Mutations in a minibinder designed against a HicB family antitoxin

The target is a bacterial type II toxin-antitoxin system HicB family antitoxin.

Target sequence: MPEDISISVIAVELPDGTYRADCPDLGLSATGKNQDSALDGLKEAISKYVEGKGRAEIQLNAVKCMKIKIQVG

Starting binder sequence: SELFKRLGLTPEVDRKEDRVIIYFPDGRILPIIFEAEENGRKVPVELSEEEMLRKAAIAVGLFWPEIEQTKEPRVLIRMLLLN

Modelled complex:
């Protein structure tokens, strides 16, 4: 299947100068002392999450995660 | 979005720079920068204005305490194309 999976990650500088990266699609997050470190840690977590999972399962979980966050928000 | 209205925020989409600029009632500005990546390489951002605004609202909602406390807040939203 040539279908790509697109996931959004969000990186924000925290008040203490460190960074947090969040993947709301998958409910994953990481922190780091700079933007690249936080993003790299999150990408590693995402890689482990998607490993061994089907594309449809990943997409379904992303829909579930987004529904929950919209309801809270 | 409802979140922007509730917080008194005004969004502006800059399609040329792939940004959503959020204007605060107190005069602060929050640039929300969009990037896209495939296999570690930068690729064009292919989001509609509606999608950019929706993702911006999600980011503001998730990080509001941090954003509110920061004098010059910045947010990066990166689309990872997993292949």
């Amino acid at each position: 299947m040539p279908e790509d999976i697109s996931i959004s990650v969000i990186a924000v500088e925290l008040p203490d100068g460190t960074y947090r990266a969040d993947c709301p699609d998958l409910g994953l997050s990481a922190t780091g002392k700079n933007q690249d470190s936080a993003l790299d840690g999150l990408k590693e977590a995402i890689s482990k999450y998607v490993e061994g999972k089907g594309r449809a399962e990943i997409q379904l979980n992303a829909v579930k995660c987004m529904k929950i966050k919209i309801q809270v928000g | 979005s409802e979140l922007f209205k509730r917080l008194g925020l005004t969004p502006e989409v800059d399609r040329k720079e792939d940004r959503v600029i959020i204007y605060f009632p107190d005069g602060r500005i929050l640039p929300i920068i969009f990037e896209a990546e495939e296999n570690g390489r930068k690729v064009p951002v292919e989001l509609s204005e509606e999608e950019m605004l929706r993702k911006a609202a999600i980011a503001v909602g998730l990080f509001w305490p941090e954003i509110e406390q920061t004098k010059e807040p910045r947010v990066l939203i990166r689309m990872l194309l997993l292949n």

All structures and binding effects described here are computed predictions, and none has been measured.

The first design changes E to K at binder position 38, a loop site where glutamate lies near the like-charged target D4. The modelled interaction gets stronger. K38 forms a salt bridge with D4, so the likely benefit is repulsion turned into attraction. This design becomes the parent sequence.

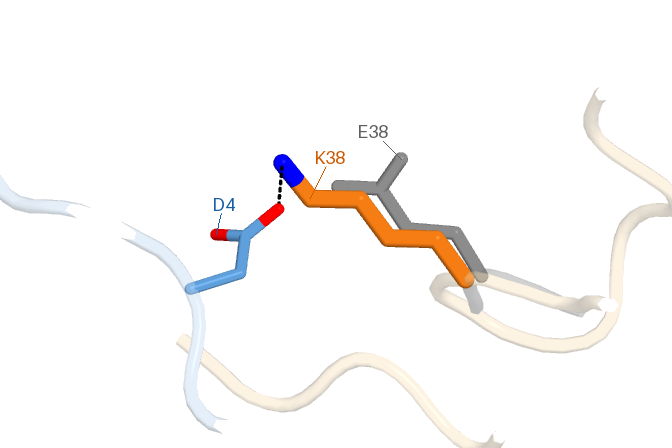
E to K at position 38 beside target D4, with the old side chain gray, the new one orange and target residues blue. These views use one predicted model apiece and draw its polar contacts as dashes; the description keeps to bonds found in a majority of the models.

The next mutation, K to V at position 38, replaces the lysine paired with target D4. Predicted affinity is lower. Valine makes no lasting contact with the target, and contacts gained by binder V75 and L82 apparently cannot offset the missing salt bridge.

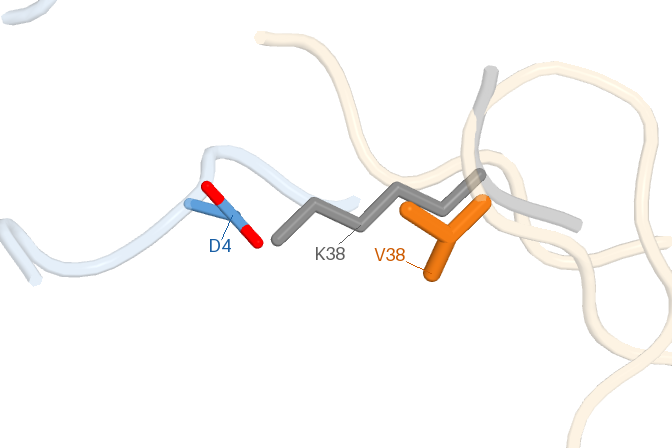
K to V at position 38, with target D4.

Binder L76, in the fourth strand, touches target A11 and Q35 and shares a backbone hydrogen bond with A11. Changing L to V at position 76 gives a predicted loss. The hydrogen bond and Q35 contact survive, but packing against A11 does not, suggesting that valine fits less well.

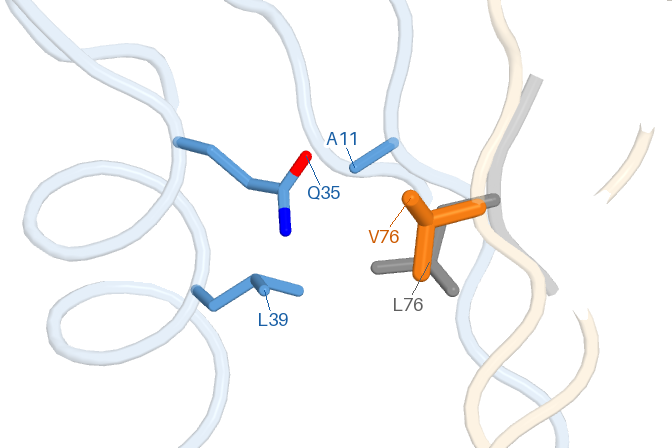
L to V at position 76, with target A11, Q35 and L39.

T to I at position 70 alters a binder loop residue that has no stable contact with the target. The mutation is predicted to boost binding. I70 rests against target L14 and P15, probably covering this nonpolar patch better than the smaller, polar threonine. The parent sequence now carries both K38 and I70.

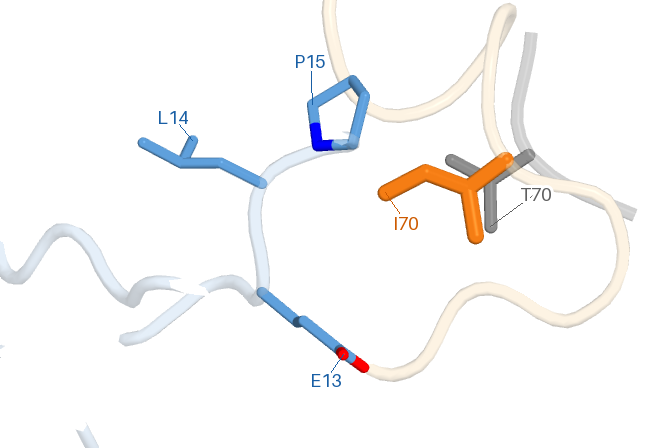
T to I at position 70, with target E13, L14 and P15.

In the binder's second helix, F63 lies against target I10, V12, R20 and D22. With F to D at position 63, the modelled interaction gets far weaker, and the binder cannot be placed reliably. Losing the ring likely leaves I10 and V12 uncovered, and a negative charge near D22 may add to the cost.

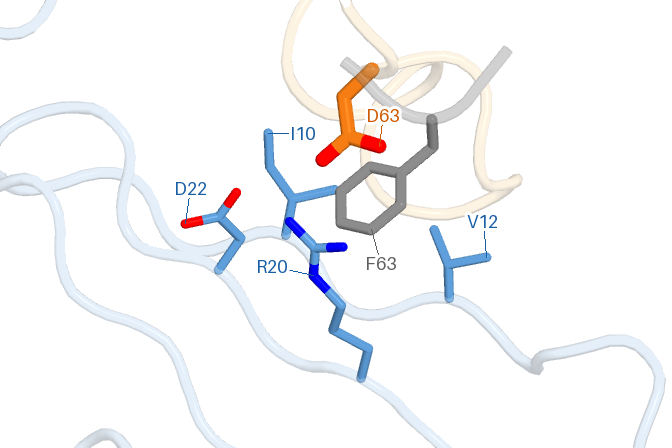
F to D at position 63, overlaid on the parent pose, with target I10, V12, R20 and D22.

E to Y at position 66 replaces a residue of the same helix that touches target L14 and P15. Predicted affinity is essentially unchanged. Tyrosine meets the same residues, so its ring seems to add little there.

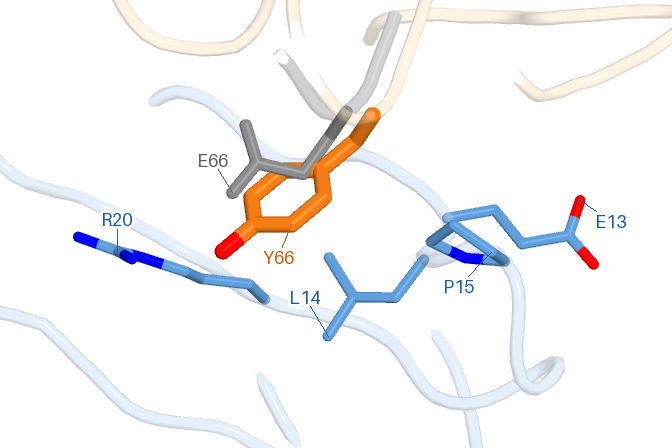
E to Y at position 66, with target E13, L14, P15 and R20.

Another design changes F to N at position 63, replacing the ring that contacts target I10, V12, R20 and D22. The predicted loss is large, and no dependable binding arrangement emerges. Because neutral asparagine fares as poorly as aspartate, the missing hydrophobic bulk is a likelier cause than charge.

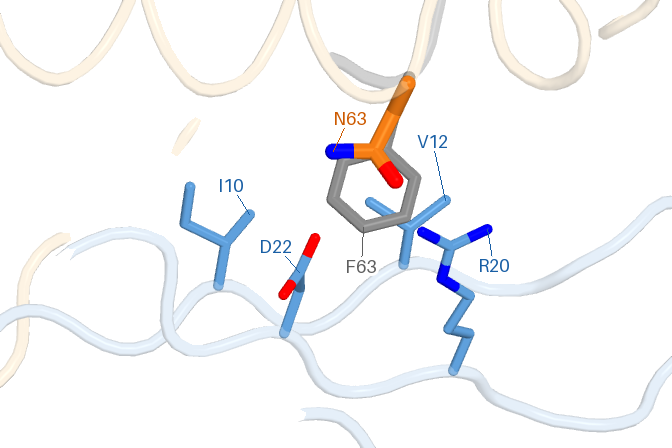
F to N at position 63, overlaid on the parent pose, with target I10, V12, R20 and D22.

Binder I58, also in the second helix, touches target M66. I to T at position 58 leaves the modelled interaction about level. Threonine gives up that contact, and the backbone hydrogen bond from binder N83 to target R55 also lapses, so neither appears essential.

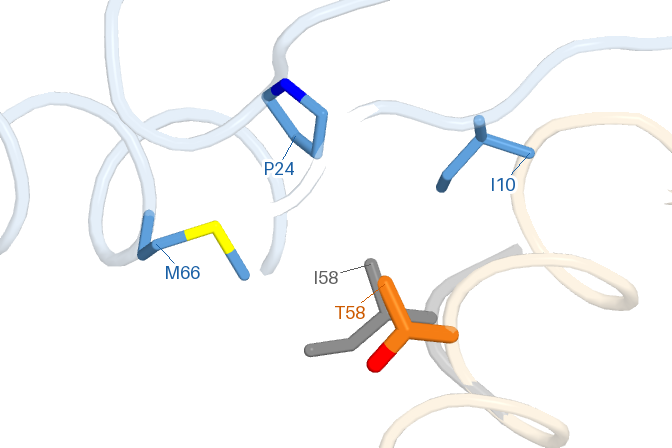
I to T at position 58, with target I10, P24 and M66.

K to E at position 38 puts the original residue in place of the lysine that bridges to target D4, now with I70 present. The reversal is predicted to diminish binding. E38 holds no consistent target contact, and packing shifts along binder residues 80 to 82. With glutamate and valine both trailing lysine, positive charge is the likely advantage here.

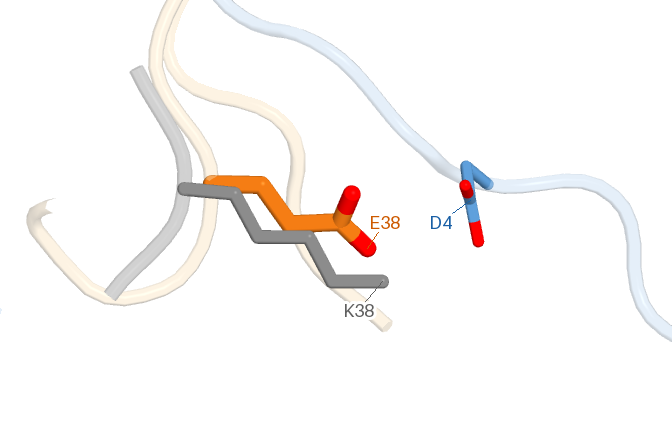
K to E at position 38, with target D4.

L to I at position 76 swaps a leucine that touches target Q35 and bonds to the A11 backbone for its isomer. The modelled interaction gets weaker. Both contacts persist, although binder L80 no longer reaches target K43, so the contacts offer no clear explanation. Isoleucine and valine both branch next to the backbone, a shape that may suit this site poorly.

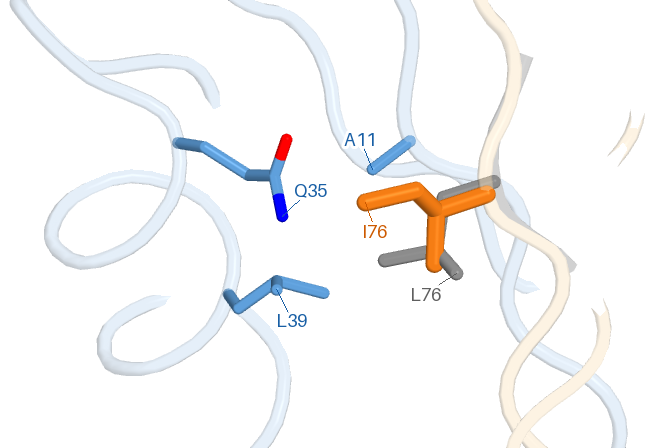
L to I at position 76, with target A11, Q35 and L39.

At the end of the fourth strand, binder L82 makes a backbone hydrogen bond to target I5 and touches I7. L to I at position 82 has little effect on predicted affinity. I82 keeps both interactions, which may explain the tolerance, though the bond from binder N83 to target R55 disappears.

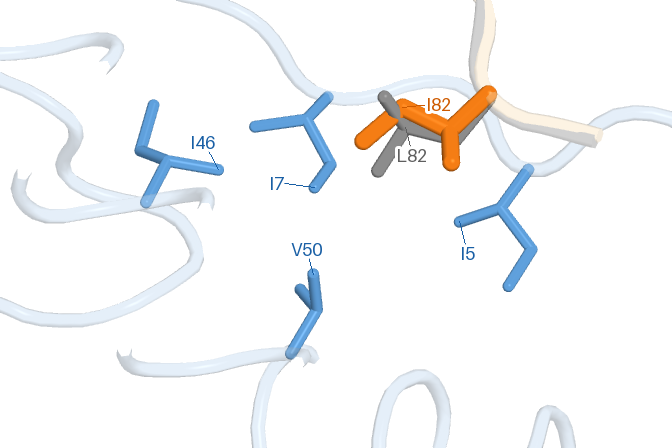
L to I at position 82, with target I5, I7, I46 and V50.

Binder L80 bonds to the backbone of target I7 and sits against V9 and K43. After L to H at position 80, predicted affinity is much lower. Histidine retains the hydrogen bond and V9 contact but loses K43, while binder L76 and M79 lose contact with target Q35 and S8. The polar ring probably fits badly and disturbs packing along the strand.

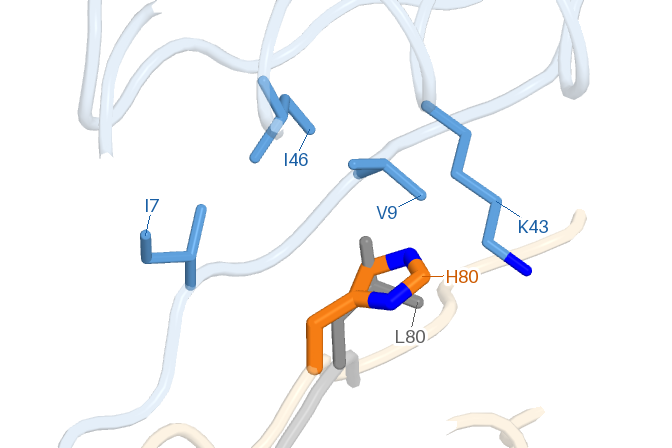
L to H at position 80, with target I7, V9, K43 and I46.

N to Y at position 83 changes the binder's last residue, which has a backbone hydrogen bond to target R55. A large predicted loss follows. Tyrosine only grazes target P2 and R55, and binder K38 and L81 lose their packing against D4. Since the R55 bond lapses at little cost in other designs, disruption around D4 is the more plausible cause.

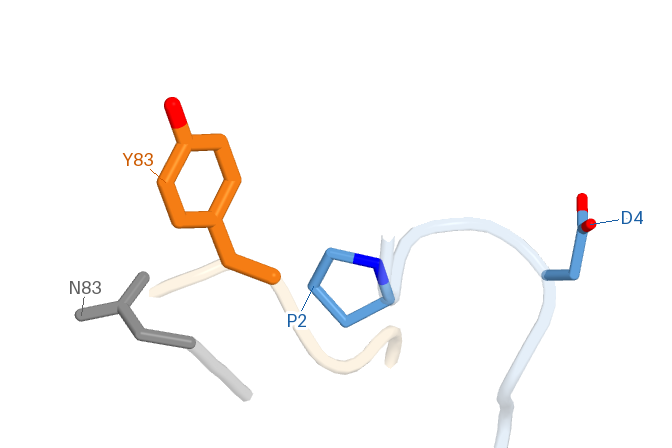
N to Y at position 83, with target P2 and D4.

Binder V75, in the fourth strand, contacts target V12. V to W at position 75 is predicted to diminish binding sharply. The binder shifts on the target, W75 meets target V72 instead, and binder L80 and N83 lose contact with target K43 and R55. Tryptophan is probably too large for the original site.

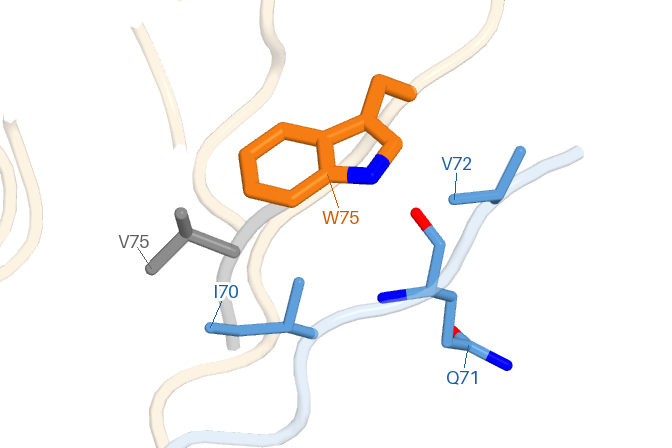
V to W at position 75, with the parent binder overlaid on the new pose and target I70, Q71 and V72 shown.

R to F at position 78 replaces a binder strand residue that bonds to the backbone of target V9 and lies near the like-charged K43. There is no clear predicted gain or loss. F78 keeps the bond and rests against V9 and K43, but binder L80 trades those residues for target I46. This rearrangement may cancel any benefit from removing the repulsion.

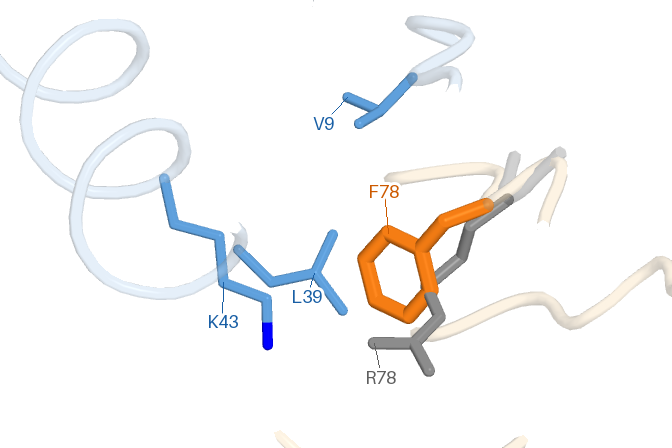
R to F at position 78, with target V9, L39 and K43.

In the binder's first helix, R6 just brushes target G73. With R to Y at position 6, predicted affinity stays about the same. Tyrosine forms no persistent target contact, consistent with a peripheral site.

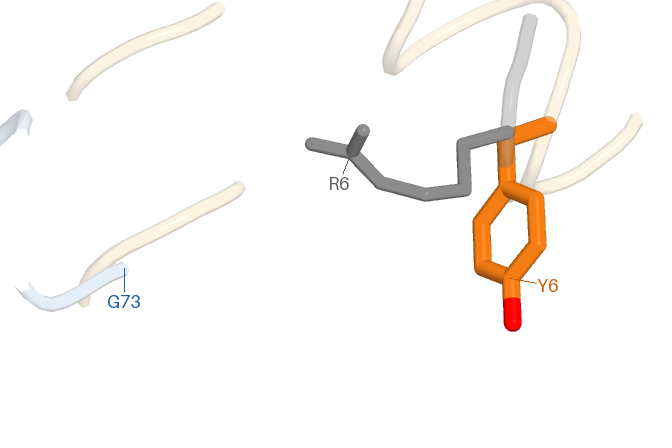
R to Y at position 6, with target G73.

L to I at position 80 replaces the leucine that contacts target V9 and K43 and bonds to the I7 backbone. The modelled interaction gets far weaker, leaving the binder's placement uncertain. Isoleucine is similarly hydrophobic, so this result and that for histidine suggest a need for leucine's particular shape.

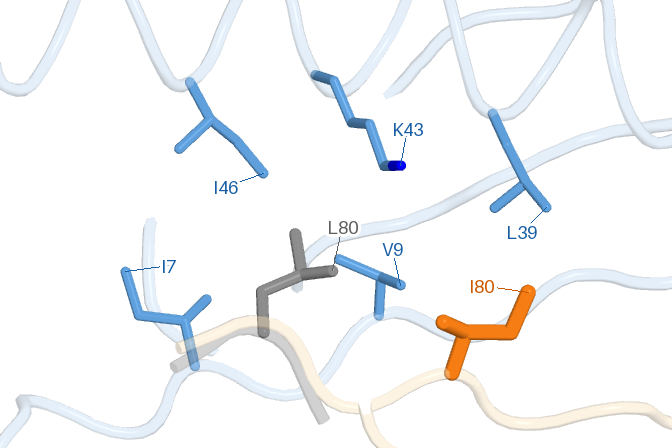
L to I at position 80, overlaid on the parent pose, with target I7, V9, L39, K43 and I46.

The best design combines E to K at position 38 with T to I at position 70. Its interface is modelled with confidence, and its predicted affinity is much higher than that of the starting binder.

Final binder sequence: SELFKRLGLTPEVDRKEDRVIIYFPDGRILPIIFEAEKNGRKVPVELSEEEMLRKAAIAVGLFWPEIEQIKEPRVLIRMLLLN

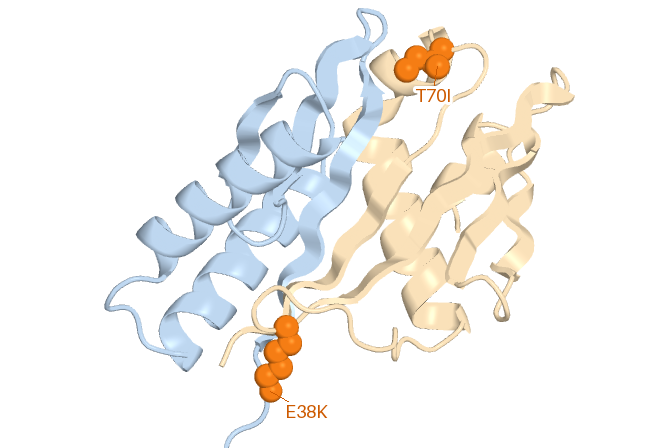
The final complex, with the target pale blue, the binder pale orange and the mutated side chains K38 and I70 as orange spheres.

Against this target, the predictions favor a binder strand whose residues 76, 78, 80 and 82 pair through the backbone with target A11, V9, I7 and I5, alongside a helix that places a large hydrophobic ring, F63, over target I10 and V12. They prefer leucine at binder positions 76 and 80, a compact residue at 75, a positive charge at 38 facing target D4, and a hydrophobic side chain at 70 against target L14 and P15. Binder positions 6, 58, 66, 78 and 82 each tolerate the one substitution tried. The modelled interaction suffers most from small polar residues at 63, histidine or isoleucine at 80, and bulky aromatics at 75 or 83, and more moderately from valine or isoleucine at 76 or removal of the positive charge at 38.